# Tuning a minibinder against a DUF1232 protein

The target was a DUF1232 domain-containing protein from Methanobacteriales.

Target sequence: MHFKGFYDILRENLDKYRGDYEMIIDYAPEIFQLLSELLNDKKLNSKERLMVCATLGYFVAPYDILPEEIYGPHGYIDDIYLCSLIIEKIAENLGYNYLEKYWKGEEDLKSTIKECQKHSKEILGKDAKKILSYTGLENLD

Starting binder: EAEFEEEDEDDDEERERIIRELQDLLDALKELERRKPSPEVQMMIRIVKLLLDALIDDPDPNLRQVEVVLRRIKNKFKALQ

Modelled complex:
């Protein structure tokens, strides 16, 4: 069962936006949904669970130092970067095949996460490390 | 007579302070949810509960990471009031 509510806010924000945005931004609602459902999974250990909390906290309270993001879907790039690193880290322990059951995107999870990580890091450039520091996740990169 | 606990007291005090802040924030968020239900507040409540569990369940929790998330949620809560 999906977490209704905040996923719908994210999807609505993307659907109503009239400008262009990076293609990886379209994955943000499904990435959020995967992480939100993963929080209930008993196989997550305490450190992994805290990392997921940090990423979901950033989705919910996105005030950061990325001043170019006045509003709209462009603000999800740093979320996508953080989440791609966390999902990859958890997949090292649980496996992408295991995580796939939470994934509702069109493409397979592993390919999607690798693409999201690569492109979001390219877009963020030097800011990638700042985002890790602001979320307490600087050990991931 | 109390020497066994001397080195742990600073960490214990910091942990207890963070727990109290999380508990206070959780209570405030639950009150806000009753008055103004929203998906944002519901997710914030869930996050705060998990932060509390992390402090209770992990013998060596990442207090810095917990505090970073706590501060972010607290700032969002203040903006929603």
């Amino acid at each position: 069962m999906h977490f209704k509510g905040f996923y719908d806010i994210l999807r609505e924000n993307l659907d109503k936006y009239r400008g262009d945005y990076e293609m990886i931004i379209d994955y943000a609602p499904e990435i959020f949904q995967l992480l939100s459902e993963l929080l209930n999974d008993k196989k997550l250990n305490s450190k992994e669970r805290l990392m997921v909390c940090a990423t979901l906290g950033y989705f919910v309270a996105p005030y950061d130092i990325l001043p170019e993001e006045i509003y709209g879907p462009h603000g999800y790039i740093d979320d996508i970067y953080l989440c791609s690193l966390i999902i990859e880290k958890i997949a090292e322990n649980l496996g992408y095949n295991y995580l796939e059951k939470y994934w509702k995107g069109e493409e397979d999870l592993k390919s999607t996460i690798k693409e999201c990580q690569k492109h979001s890091k390219e877009i963020l450039g030097k800011d990638a490390k700042k985002i890790l520091s602001y979320t307490g996740l600087e050990n991931l990169d | 007579e109390a020497e066994f606990e001397e080195e742990d007291e600073d960490d214990d005090e910091e942990r207890e302070r963070i727990i109290r802040e999380l508990q206070d924030l959780l209570d405030a968020l639950k009150e806000l949810e009753r008055r103004k239900p929203s998906p944002e507040v519901q997710m914030m409540i869930r996050i705060v509960k998990l932060l509390l569990d992390a402090l209770i369940d992990d013998p060596d929790p990442n207090l810095r990471q917990v505090e970073v998330v706590l501060r972010r949620i607290k700032n969002k809560f203040k903006a929603l009031q």

All structures and binding effects described here were computed, not measured.

## Trial 1: I73M

Per the model, I73M probably did not alter affinity for the target. In the binder's helix 3, isoleucine had only grazed target G57. The longer methionine rested against it, but the closer contact was not enough to displace the starting design as the current lead.

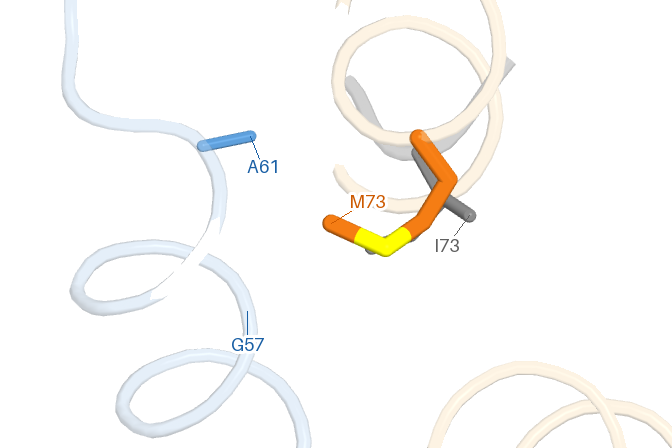
I73M near target G57 and A61, with the old side chain gray, the new one orange and target residues blue. Here and below, any dashes link polar atoms that lie close in one sampled model; the discussion ignores those that don't recur across predictions.

## Trial 2: E40K and R72L

The computed verdict on E40K with R72L was neutral. In helix 2, lysine kept glutamate's contacts with target F6 and I9 and added A61. In helix 3, leucine met target G57 and Y134, giving up arginine's contacts with Y58 and A61 and its hydrogen bond to the Y134 backbone. Gains and losses may have cancelled.

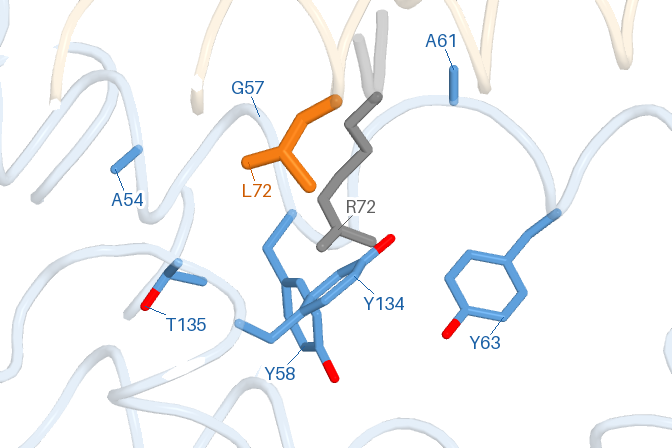
R72L among target residues including G57, Y58, A61 and Y134.

## Trial 3: L50T

Variant L50T was predicted to enhance affinity and became the current lead. Threonine, in helix 2, kept leucine's contacts with target L39 and C53 and added R49. Binder I47 also reached target C53, and binder D58 reached target S46. A shorter, β-branched side chain may have let the helix settle more snugly.

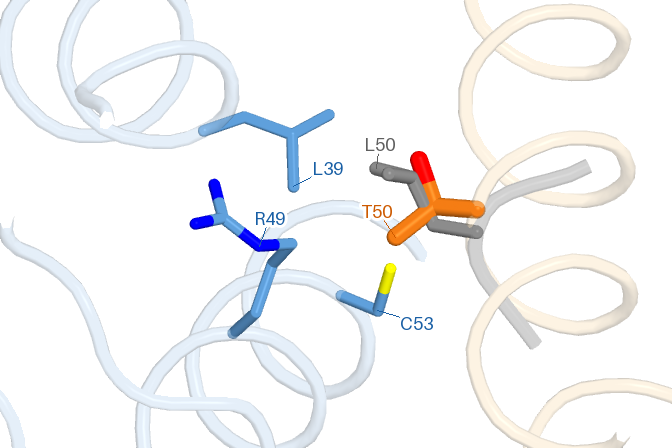
L50T beside target L39, R49 and C53.

## Trial 4: R64A

Introducing R64A gave no shift in predicted binding. Binder R64, in helix 3, had formed a salt bridge with target E138 in the starting design, but had no lasting contact in the current lead. Alanine had none either, so the arginine appeared dispensable.

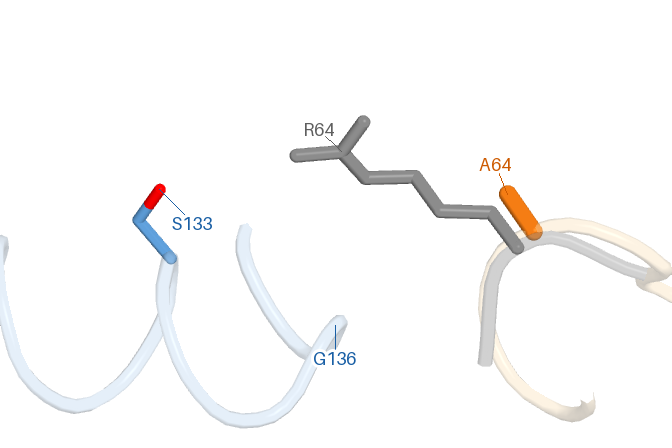
R64A near target S133 and G136.

## Trial 5: R46M and I47Q

With R46M and I47Q, both in helix 2, modelled affinity fell sharply. Arginine had touched target L39 and hydrogen-bonded to N40 and the S36 backbone; methionine met F3 instead. Glutamine bonded to the target's C53 backbone but lost isoleucine's contact with L56. Binder P39 also lost target K4, F6 and I9. Removing a polar anchor and putting an amide on a hydrophobic patch could both have hurt.

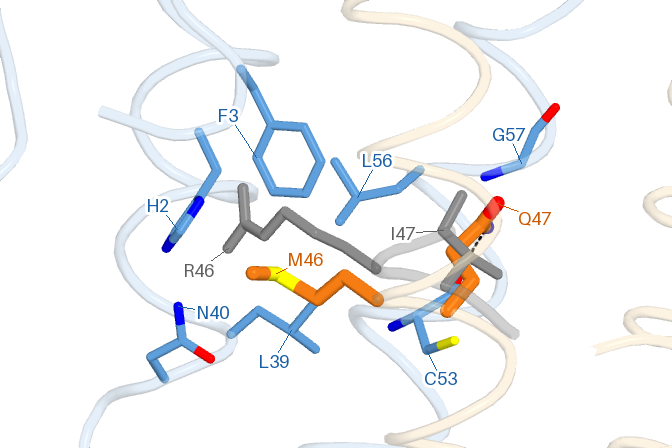
R46M and I47Q with target F3, L39, N40, C53 and L56.

## Trial 6: R72F and K76E

Per the model, R72F with K76E probably lowered affinity a great deal. Arginine had lain against target Y58 and A61, whereas phenylalanine met G57, Y58, Y134 and T135. Further along helix 3, glutamate kept lysine's contact with target A61 and added V60. A carboxylate beside these nonpolar residues may have been costly, though the pairing left the cause open.

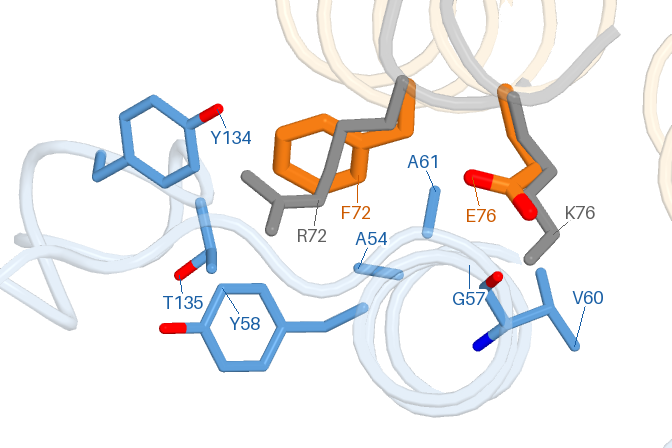
R72F and K76E with target G57, Y58, V60, A61, Y134 and T135.

## Trial 7: P61F and K76S

The computed verdict on P61F with K76S was a loss. The binder's loop proline had made no lasting contact, while phenylalanine reached target S46 and L50. Binder D58 and V66 lost their respective contacts with those residues, suggesting that the ring crowded them out. Serine still touched target A61, but its shorter side chain may also have mattered.

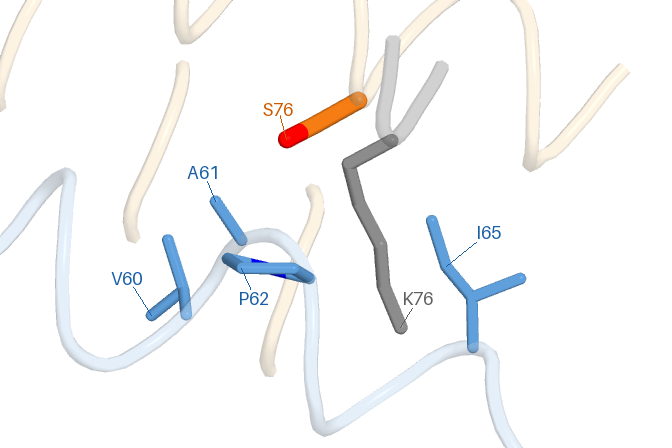
K76S near target V60, A61 and P62.

## Trial 8: D60E

Variant D60E was predicted to preserve affinity. Neither acid at this binder loop position made lasting contact with the target, so an extra methylene with the same charge presumably changed little.

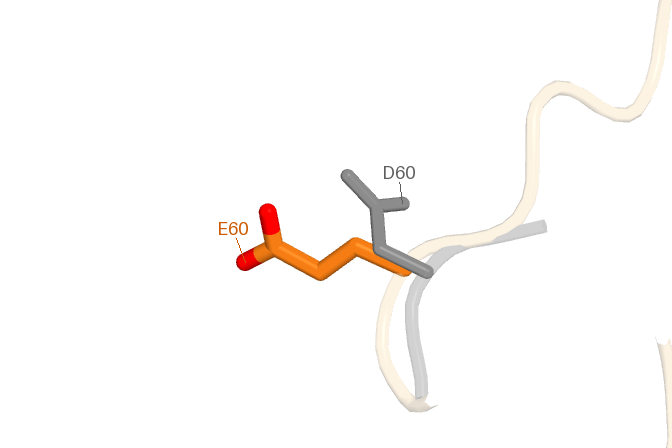
D60E, with no target residue close enough to show.

## Trial 9: L51N and K76E

Introducing L51N and K76E brought a steep decline in predicted binding. Leucine in helix 2 had sat against target C53, whereas the polar asparagine only brushed it and target L50. Glutamate, like lysine, touched target A61. Binder T50 lost target L39, and binder D58 lost its hydrogen bond to target S46. K76E had now appeared in two large losses, making it suspect, though never tested alone.

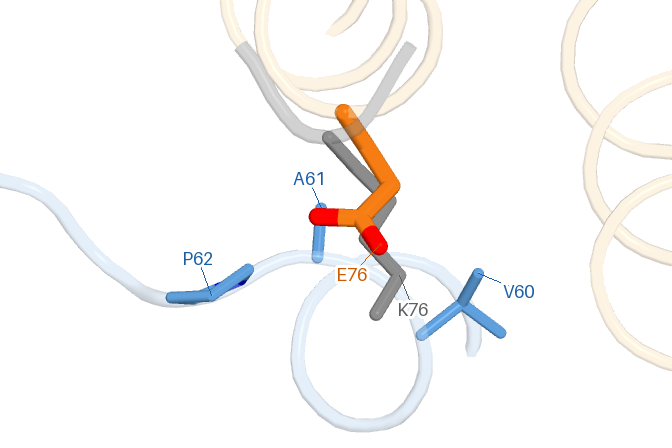
K76E beside target V60, A61 and P62.

## Trial 10: Q65M and I73L

With Q65M and I73L, both in helix 3, modelled affinity stayed about where it was. Methionine extended glutamine's contact with target L50 to M51, A54 and L137. Leucine skimmed target A61, much as isoleucine had skimmed G57 and V60. Binder D58 lost its hydrogen bond to target S46, perhaps offsetting the added hydrophobic contact.

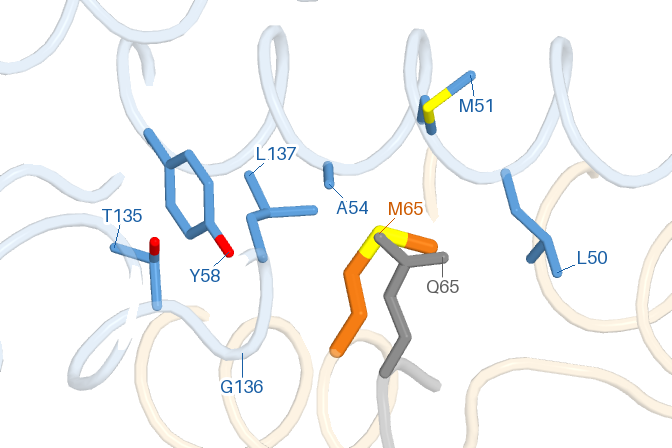
Q65M among target residues including L50, M51, A54 and L137.

## Trial 11: R64L and K76R

Per the model, R64L with K76R probably lowered affinity. Binder position 64 stayed out of steady contact, and arginine at 76 touched target A61 as lysine had, so the contacts did not explain the loss. Since R64A had been tolerated, K76R was the likelier cause, which would mean positive charge alone was insufficient there.

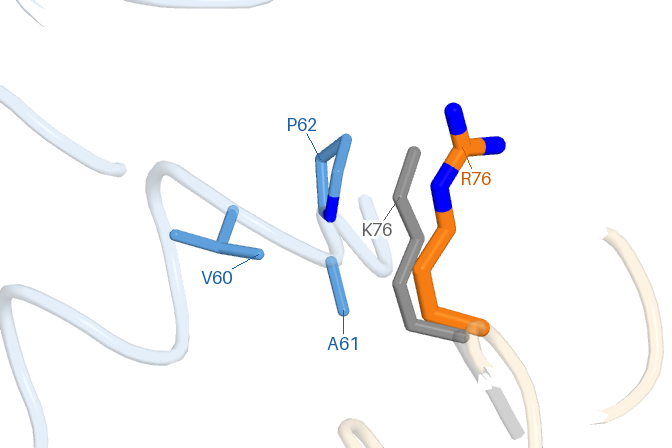
K76R beside target V60, A61 and P62.

## Trial 12: R46Q

The computed verdict on R46Q was a loss. Glutamine kept the contact with target L39 and the hydrogen bond to N40, but not the bond to the S36 backbone. Methionine had lost that bond too. This single swap suggested that arginine's long reach and hydrogen-bond donors suited the site.

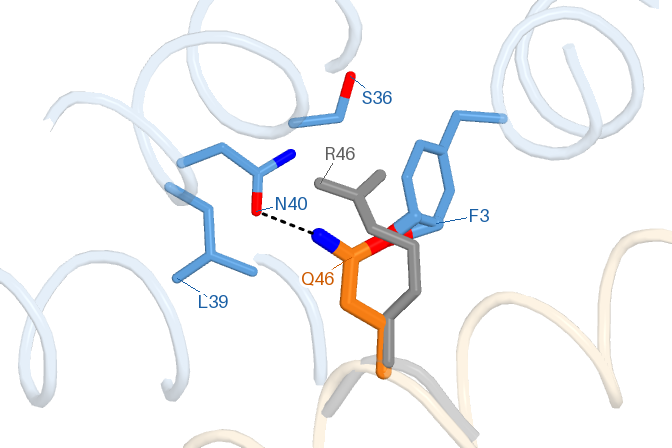
R46Q with target F3, S36, L39 and N40.

## Trial 13: E33F and P39A

The variant with E33F and P39A was predicted to enhance affinity and became the current lead. Glutamate in helix 1 had made no lasting contact, but phenylalanine met target F3. Early in helix 2, alanine kept proline's contacts with target G5 and F6, dropped K4 and I9, and gained F3, which binder P37 also reached. Enclosing this aromatic ring plausibly helped, though neither swap could be credited separately.

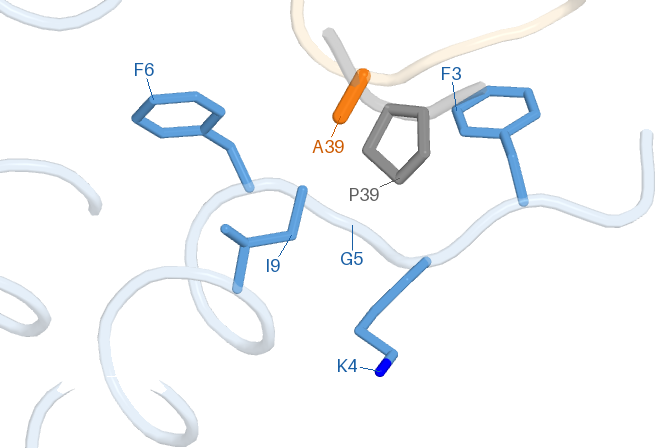
P39A near target F3, K4, G5, F6 and I9.

## Trial 14: I47M

Introducing I47M gave a decline in predicted binding. Methionine kept isoleucine's contacts with target C53 and L56 and added G57, while binder Q65 lost its hydrogen bond to the target's T135 backbone. The compact, branched isoleucine may have fitted this patch better than a long, flexible chain.

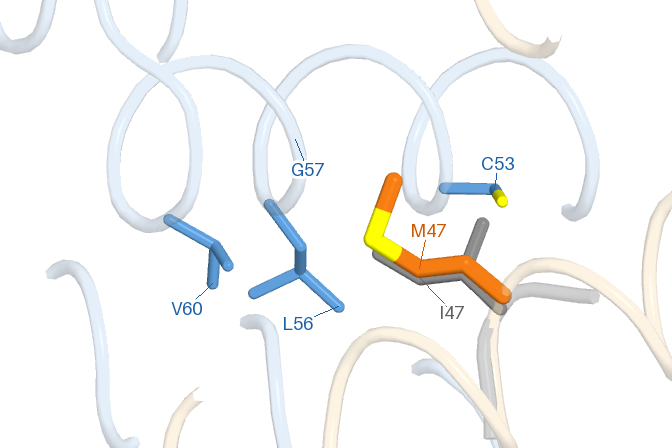
I47M against target C53, L56, G57 and V60.

## Trial 15: R71K

With R71K, modelled affinity held roughly steady. Neither basic residue at this helix 3 position engaged the target consistently. Binder Q65 again lost its bond to the target's T135 backbone and regained target L50, so that exchange alone was unlikely to explain the previous result.

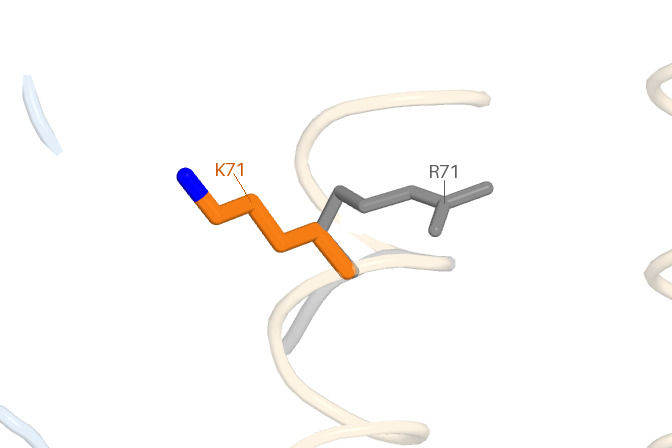
R71K, with no target residue within drawing range.

## Trial 16: E40Y and T50I

Per the model, E40Y with T50I probably did not alter affinity. Tyrosine extended glutamate's contact with target F6 to I9 and V60. Isoleucine met target L39, R49 and C53 just as threonine had. Both are β-branched, hinting that shape mattered more than a hydroxyl at binder position 50.

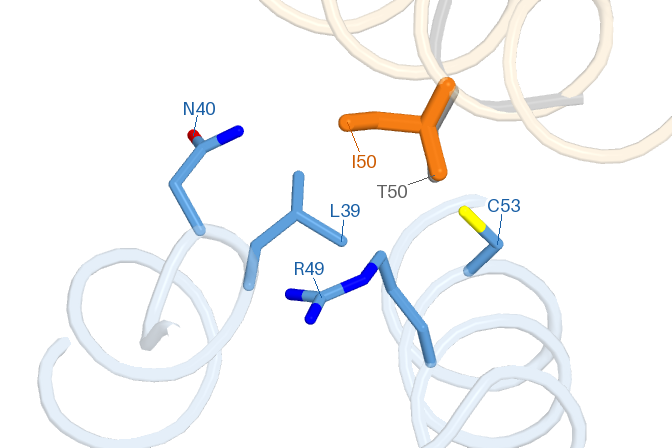
T50I beside target L39, N40, R49 and C53.

## Trial 17: V69T and R72F

The computed verdict on V69T with R72F was neutral. In helix 3, threonine touched target C53 where valine had touched A54. Phenylalanine kept arginine's contacts with target G57 and Y58, and traded A61, including a backbone hydrogen bond, for Y134 and T135. Its tolerance here pointed further toward K76E as the problem in trial 6.

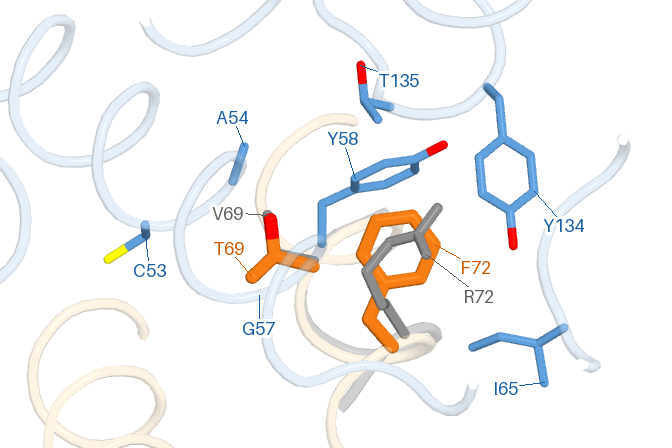
V69T and R72F with target C53, A54, G57, Y58, Y134 and T135.

## What the target wants

The best design came from trial 13 and carried E33F, P39A and L50T. It was predicted to bind better than the start, with a confidently modelled interface.

Final binder: EAEFEEEDEDDDEERERIIRELQDLLDALKELFRRKPSAEVQMMIRIVKTLLDALIDDPDPNLRQVEVVLRRIKNKFKALQ

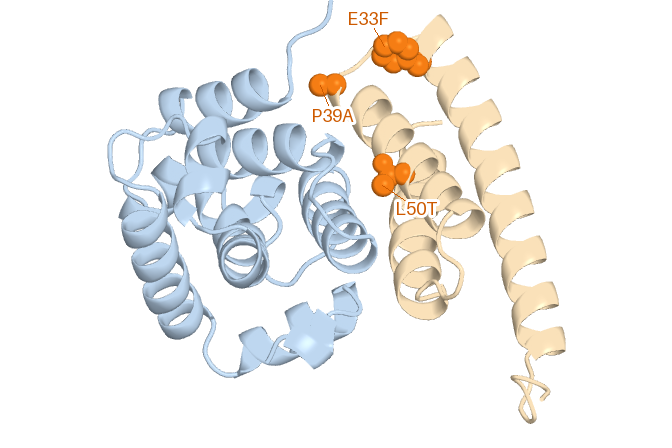
The final complex, with the target pale blue, the binder pale orange and side chains changed from the start as orange spheres.

The predictions favored a largely hydrophobic binder helix 2, with M43 against target F32, L56 and V60, I47 against C53 and L56, and L51 against C53. They favored a β-branched residue at binder position 50, facing target L39, R49 and C53, and arginine at 46 to hydrogen-bond to target S36. Aromatic F33 and small A39 on the binder were favored together around target F3.

In binder helix 3, lysine was the safest choice at 76, beside target A61, since every pair that replaced it lost predicted affinity. Position 72 accepted arginine or, in paired swaps, a sizeable hydrophobic residue, while 40, 60, 64, 65, 71 and 73 tolerated change without gain.

The predictions argued against shortening binder R46 or replacing I47 with methionine. Less certainly, because these came in pairs, they disfavored amides at 47 and 51, a bulky ring at 61 and an acid at 76.